The target was a DUF6894 domain-containing protein from Sphingomonas.

Target sequence: MPRWYFHLYQAGDLLLDPEGVEIADLAEVRTRAVAWARDIIAADARNGALYLDTRLCVADDRGATVLDIAFADAIAVVPGRDTVA

Starting nanobody, numbered sequentially along the chain: QVQLVESGGGLVQAGGSLRLSCAASRRISSAYIMAWFRQAPGKEREFVAKINWLDDSTTYGDSVKGRFTISRDKGKNTVYLQMDSLKPEDTAVYYCAARVAFGGSSSDSSFNYWGQGTQVTVSS

Here is the predicted structure of the unmutated complex.
């Protein structure tokens, strides 16, 4: 099974994934990457912060980036009815 | 570039207690797992405890289960290690460490941010 590495860039920190995860294909990799980003966003929101400039970069076992997901793109921010300029 | 600073080490008699603190230089997001490791002279670094910032789940090394408690103060960017029923074999330099929350390894090679350590000495 291919192995994929979920590296994260946040606030000037690079959080390398030295272990990786065996996942059968890239479609499942994307599904799990988005779910993980949303889990982090939800927990951060519970603690009163959003770090939407965070990026999740998934690499294959040759080190090539195969996905690059901004946290801002993992969710939709839906404004209230009192939309401001 | 997060910096981790340990404090609270010292000399204590066997059976006593100490509380270690690890302060992060900035707010720690739910993208992190925080942990304590220790290293006694002439020994390899040993996993002590970790806390997943996402869900507050905790894991302990077998030698400290039931005696040590890891916790956090979200508002102060601080992780604590409460050490009770201390034994001479708990004598070591204690390190605070951080890794990405994805994956779950307690191996020291999985942690890429480290403090400088604080000495704990337990006298018999």
């Amino acid at each position: 099974m291919p192995r994929w590495y979920f590296h994260l860039y946040q606030a000037g920190d690079l959080l390398l994934d030295p272990e990786g995860v065996e996942i059968a294909d890239l479609a499942e990799v994307r599904t799990r990457a988005v779910a993980w980003a949303r889990d982090i966003i939800a927990a951060d929101a519970r603690n009163g912060a959003l770090y939407l400039d965070t990026r999740l970069c998934v690499a294959d076992d040759r080190g090539a980036t195969v996905l690059d997901i901004a946290f801002a793109d993992a969710i939709a921010v839906v404004p209230g009815r009192d939309t401001v300029a | 570039q997060v910096q981790l600073v340990e404090s609270g080490g010292g000399l204590v008699q066997a059976g006593g207690s100490l509380r270690l603190s690890c302060a992060a230089s900035r707010r720690i997001s739910s993208a992190y797992i925080m942990a304590w490791f220790r290293q006694a002279p002439g020994k390899e670094r040993e996993f002590v405890a970790k806390i997943n910032w996402l869900d507050d789940s905790t894991t302990y090394g077998d030698s400290v289960k039931g005696r040590f408690t890891i916790s956090r103060d979200k508002g102060k960017n601080t992780v604590y290690l409460q050490m009770d029923s201390l034994k001479p074999e708990d004598t070591a330099v204690y390190y605070c460490a951080a890794r990405v929350a994805f994956g779950g390894s307690s191996s020291d090679s999985s942690f890429n941010y480290w403090g400088q350590g604080t000495q704990v000495t337990v006298s018999s």

None of these binders was made or assayed; all structures and binding effects are computed predictions.

## Round 1

Adding F102M/S110N/N112K to the binder was predicted to weaken binding. The variant could not be placed reliably on the target. In the starting CDR3, F102 lay against target F6, V21 and W36, S110 grazed target P18 and E19, and N112 hydrogen-bonded to the target's L14 backbone. Flexible methionine may have suited the hydrophobic patch less than a flat ring, but the three effects were inseparable. The starting design remained the current lead.

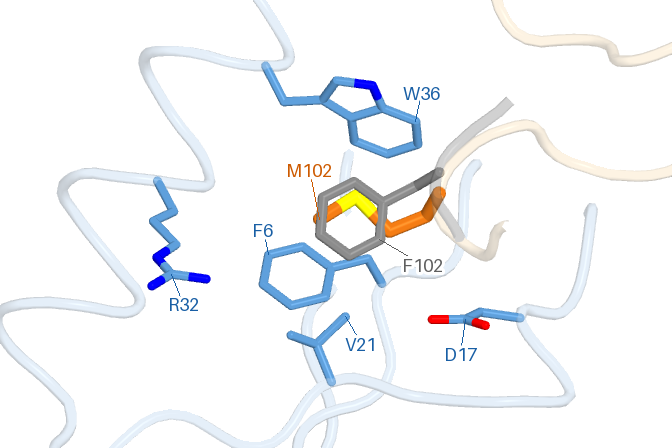
F102M near target F6, V21 and W36, with the old side chain gray, the new one orange and target residues blue. Throughout, dashed lines are the polar contacts of just the one model drawn; the text goes by what most predictions agree on, which may be fewer bonds.

## Round 2

With V100N, predicted affinity rose. In CDR3, valine had rested against target L8, L15, D17 and W36. Asparagine kept the L15 contact and hydrogen-bonded to the backbone of target F6 and L15, while binder N112 gained a bond to the L16 backbone. The amide probably satisfied backbone groups on these strands that valine's side chain could only cover. This variant became the current lead.

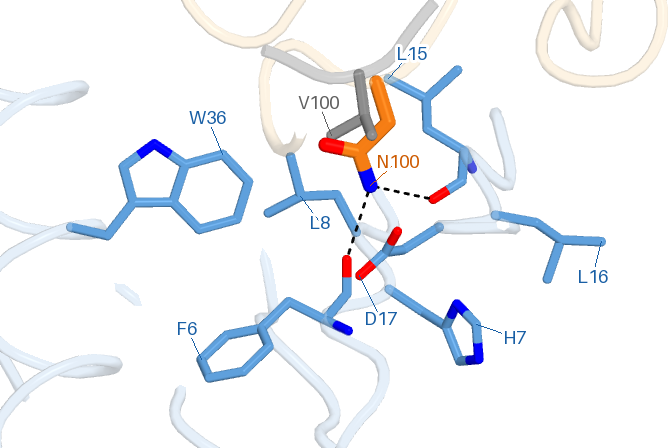
V100N with target F6, L8, L15, D17 and W36.

## Round 3

L54I/F102P/G103S was classed as strongly destabilizing for modelled binding and was discarded. No dependable complex emerged. Binder L54, in CDR2, had leaned on target helix residues D39, I40 and A43, and G103 had skimmed target E19. Proline removed the ring at 102 and constrained the CDR3 backbone, a plausible but unisolated cause.

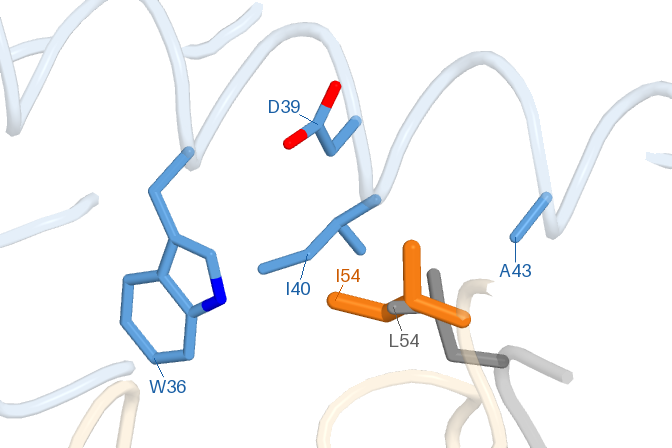
L54I beside target W36, D39, I40 and A43.

## Round 4

S30D/R99W/G103S pushed predicted binding sharply downward, and the lead stood. The binding mode became uncertain. Binder S30, in CDR1, had touched target A43 and hydrogen-bonded to D44 through both backbone and side chain, whereas R99 and G103 only brushed target E19. Aspartate beside D44 may have caused charge repulsion, although the bulky tryptophan could also have contributed.

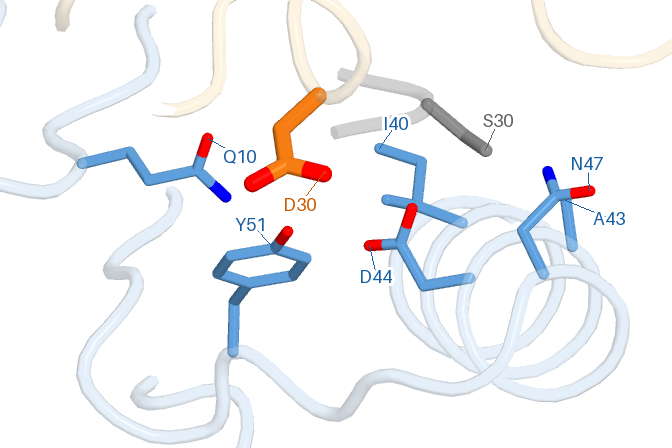
S30D, superimposed on the earlier design's pose, near target A43, D44 and N47.

## Round 5

In predicted binding, the N112D variant was improved, and it became the current lead. This CDR3 residue kept its hydrogen bond to the target's L16 backbone but lost contact with L15, and binder A31 came away from target I40. These losses did not explain the gain, though a carboxylate may accept a backbone hydrogen bond more strongly than an amide does.

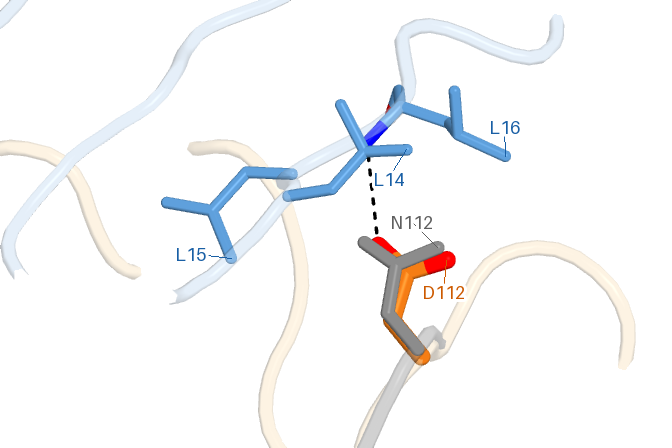
N112D alongside target L14, L15 and L16.

## Round 6

With A31F/A101F/F102I, the binder was predicted to grip the target far worse, so the lead was kept. The variant had no trustworthy placement. Binder A31 had sat at the fringe of target L8, Q10, L15 and I40, and A101 just reached W36. Two new rings may have crowded these spaces, while isoleucine replaced the ring lying against target F6, D17, V21 and W36.

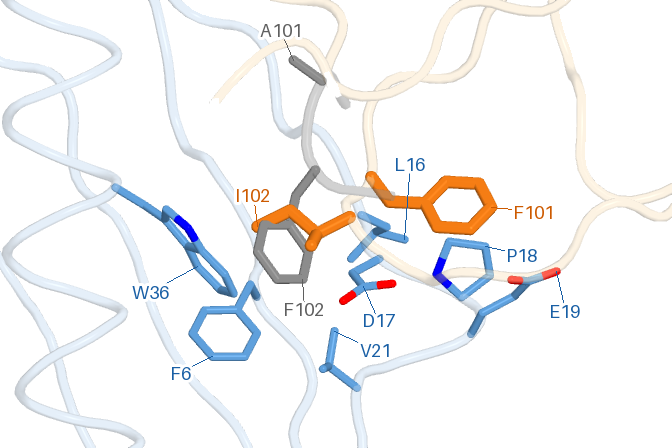
F102I and A101F near target F6, D17, V21 and W36.

## Round 7

Adding S30A/W53L/G104T was expected to tighten binding, and all three mutations were carried forward. Binder A30 retained the backbone hydrogen bond to target D44 without the serine hydroxyl, and neighboring S29 gained a bond to D44, perhaps compensating. In CDR2, position 53 exchanged a glancing contact with target N47 for one with A43. T104, in CDR3, preserved glycine's backbone bond to target E19. No mutation could be credited individually.

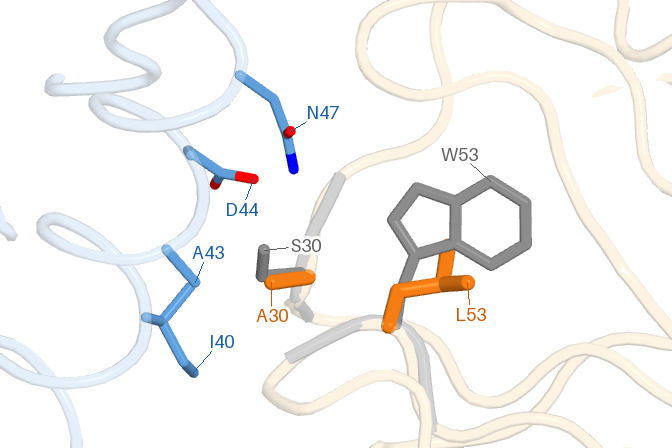
S30A and W53L beside target I40, A43, D44 and N47.

## Round 8

With Y32R, computed affinity fell steeply, and the mutation was dropped. No well-defined complex was obtained. This CDR1 tyrosine had hydrogen-bonded to target D13 and lain against D13 and L15. Arginine could in principle pair with aspartate, so the loss suggested that the site needed the ring's shape and nonpolar surface more than a complementary charge.

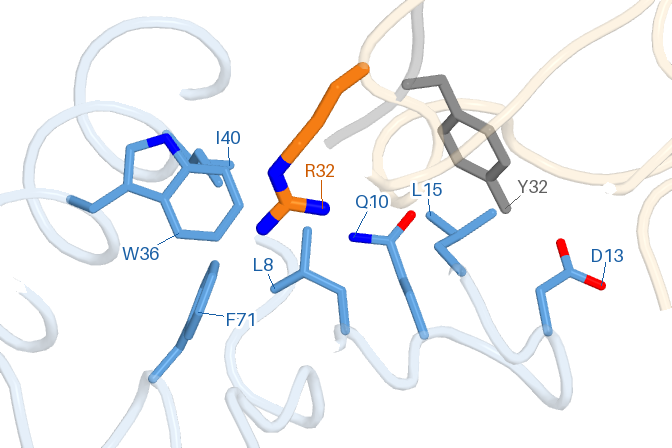
Y32R, overlaid on the earlier design's pose, near target L8, Q10, D13 and L15.

## Round 9

G103V was classed as roughly neutral for predicted binding and was not adopted. Where glycine had hardly reached target E19, valine settled against D17 and E19. Binder T104 added a hydrogen bond to E19 and A31 regained target I40, but R99 lost the salt bridge it made with E19 in the current lead. The gains and the loss may have cancelled.

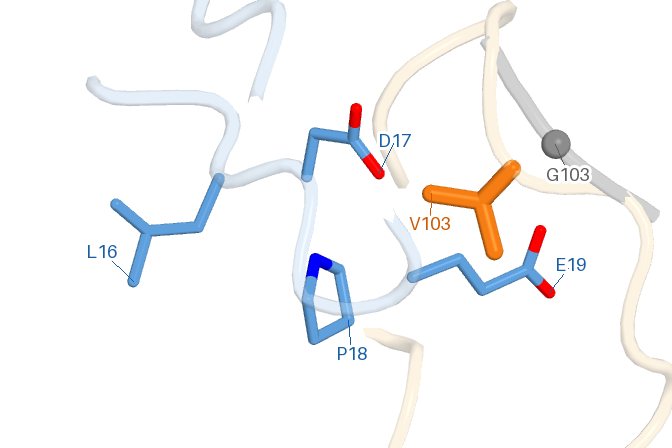
G103V next to target D17, P18 and E19.

## Round 10

S29Y/L54I/F102P drove modelled binding far downward, leaving the lead unchanged. The variant's position on the target was unresolved. Binder S29 had hydrogen-bonded to target Q10 and D44 while touching Y51, an arrangement probably too tight for tyrosine. However, L54I and F102P, which altered residues facing the target's helix and aromatic patch, had also appeared in round 3 and could have accounted for the decline.

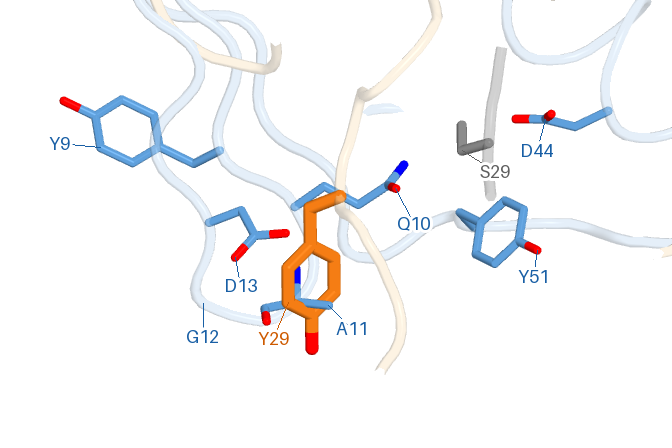
S29Y, placed on the earlier design's pose, near target Q10, D44 and Y51.

## Round 11

For binding, the R99K/A101P/G103V variant was predicted to be improved, and it became the current lead. Binder K99 only grazed target L15, giving up arginine's salt bridge to E19. P101 met target L8, whereas alanine had merely brushed W36. V103 again lay against D17 and E19, and T104 again added a bond to E19. Because G103V alone had been neutral, the benefit probably required at least one of the other mutations; proline may have stiffened CDR3 in a favorable shape.

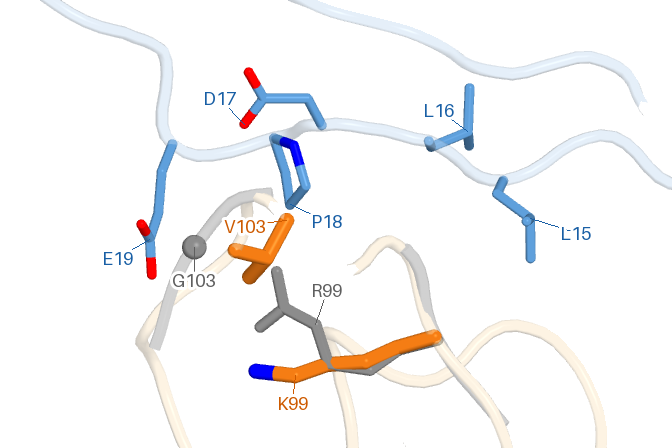
G103V and R99K near target L15, D17 and E19.

## Round 12

With A30W, the binder's modelled grip on the target was much worse, and alanine was retained. No credible bound arrangement was found. Binder A30 had hydrogen-bonded through its backbone to target D44, placing it close to the helix. An indole there probably left too little room for CDR1 to approach.

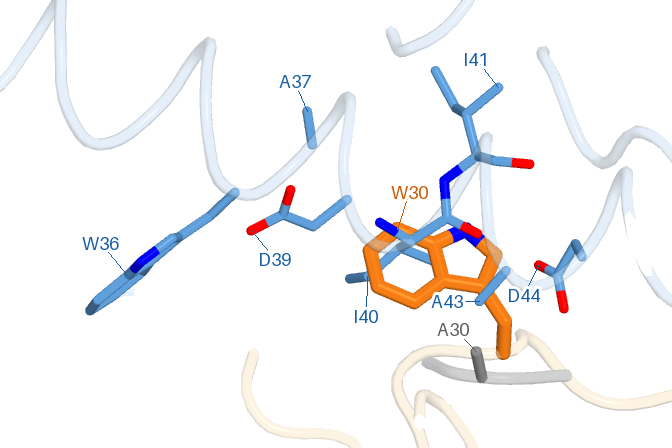
A30W, superimposed on the earlier design's pose, near target I40, A43 and D44.

## Round 13

Adding D108E was expected to make little difference to binding, and the lead was kept. Neither acidic residue at this CDR3 position touched the target consistently, so a slightly longer side chain of the same charge presumably had little to affect.

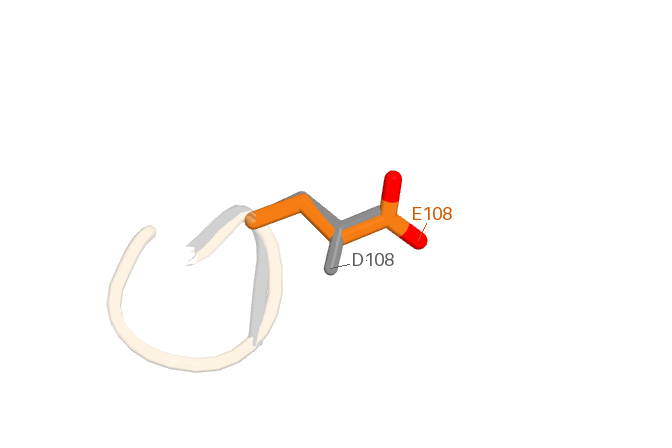
D108E, with no target residue close enough to be drawn.

## Round 14

With V103S/T104D/D112N, predicted affinity dropped substantially, and the variant was set aside. Binder S103 hydrogen-bonded to target E19 but lost valine's packing against D17 and E19. D104 disengaged from the target, and S105 lost its backbone bond to E19, consistent with repulsion between D104 and that glutamate. N112 kept the L16 backbone bond and regained L15, but reversed the favorable mutation of round 5. Elsewhere, binder R27 left target A49, while A31 and N100 gained contacts with I40 and D17, respectively. The loss could not be assigned to one mutation.

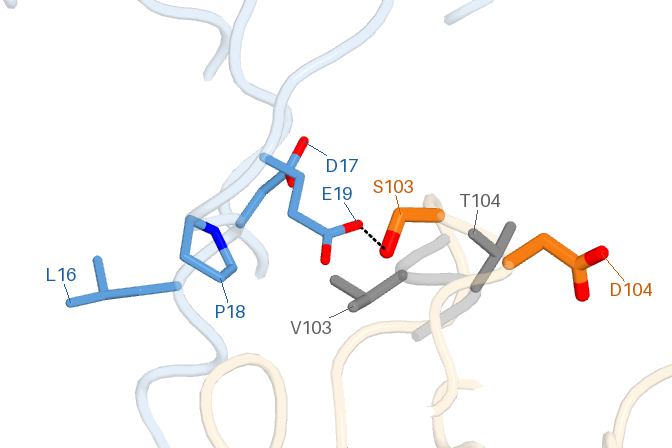
V103S and T104D beside target D17, P18 and E19.

## Round 15

R27D/A31G/L54I was computed to be severely destabilizing for binding and was rejected. The complex could not be modelled with confidence. In CDR1, R27 had hydrogen-bonded to the target's N47 backbone and touched A49, while A31 made only marginal contacts. Binder L54 had rested on target D39 and I40, with a backbone bond to R46. Aspartate lacked arginine's reach and donor groups, glycine may have loosened the loop, and isoleucine branched differently; any of these could have mattered.

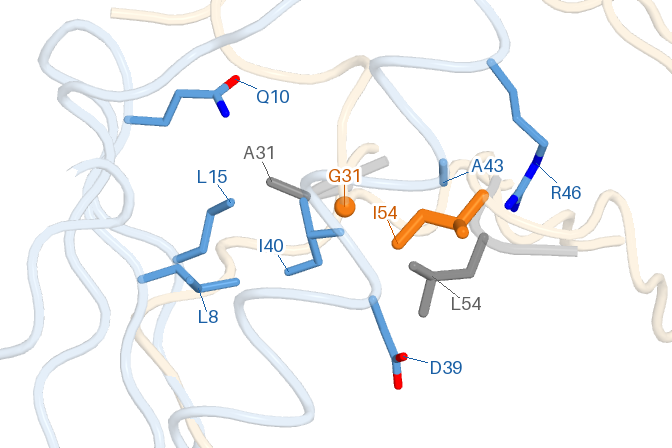
L54I and A31G, overlaid on the earlier design's pose, near target L15, D39, I40 and R46.

## Round 16

S105N moved predicted binding essentially nowhere and was not retained. This CDR3 position kept its backbone hydrogen bond to target E19 and added a side-chain bond, while binder N100 gained contact with target D17. The extra bond may have done little more than replace bonds to water.

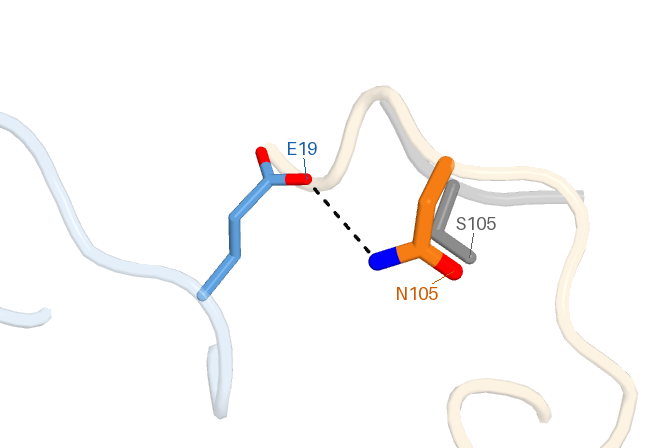
S105N with target E19.

## Final design and target preferences

The best design came from round 11 and carried S30A/W53L/R99K/V100N/A101P/G103V/G104T/N112D. It was predicted to bind far better than the starting nanobody, with a confidently modelled interface.

Final sequence: QVQLVESGGGLVQAGGSLRLSCAASRRISAAYIMAWFRQAPGKEREFVAKINLLDDSTTYGDSVKGRFTISRDKGKNTVYLQMDSLKPEDTAVYYCAAKNPFVTSSSDSSFDYWGQGTQVTVSS

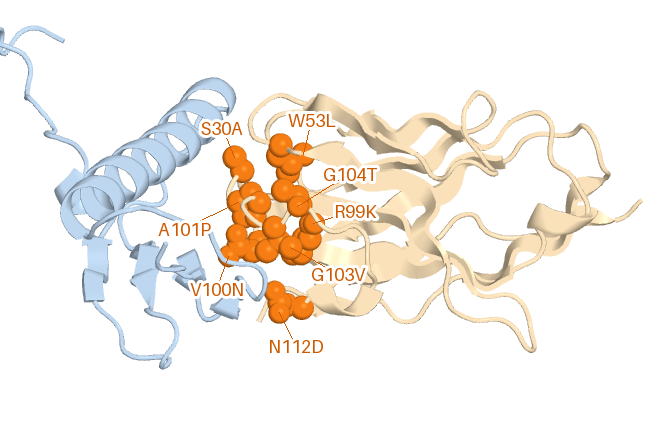
The final complex, with the target pale blue, the binder pale orange and side chains differing from the start as orange spheres.

The predictions favored polar CDR3 side chains that engaged the target's backbone: asparagine at 100 for F6 and L15, and aspartate at 112 for L16. Beside them, binder F102 occupied a hydrophobic patch of target F6, L8, W36, I40 and L56, with P101 against L8. Binder V103, T104 and S105 held target E19 through packing and hydrogen bonds, and the salt bridge from position 99 appeared dispensable.

Target D13 was surrounded by binder V2, R26, Y32 and Y113, and the models clearly preferred tyrosine to arginine at 32. Near target D44, they favored small, uncharged residues, with serine at 29 and alanine at 30. Binder R27 reached target N47 and A49, and L54 covered D39 and I40.

The clearest predicted liabilities were tryptophan at 30 and arginine at 32, each tested alone. Evidence from combined mutations also argued, less firmly, against replacing binder R27, L54 or F102, enlarging 29, 31 or 101 to aromatics, and placing acidic residues at 30 or 104, beside the target's own carboxylates.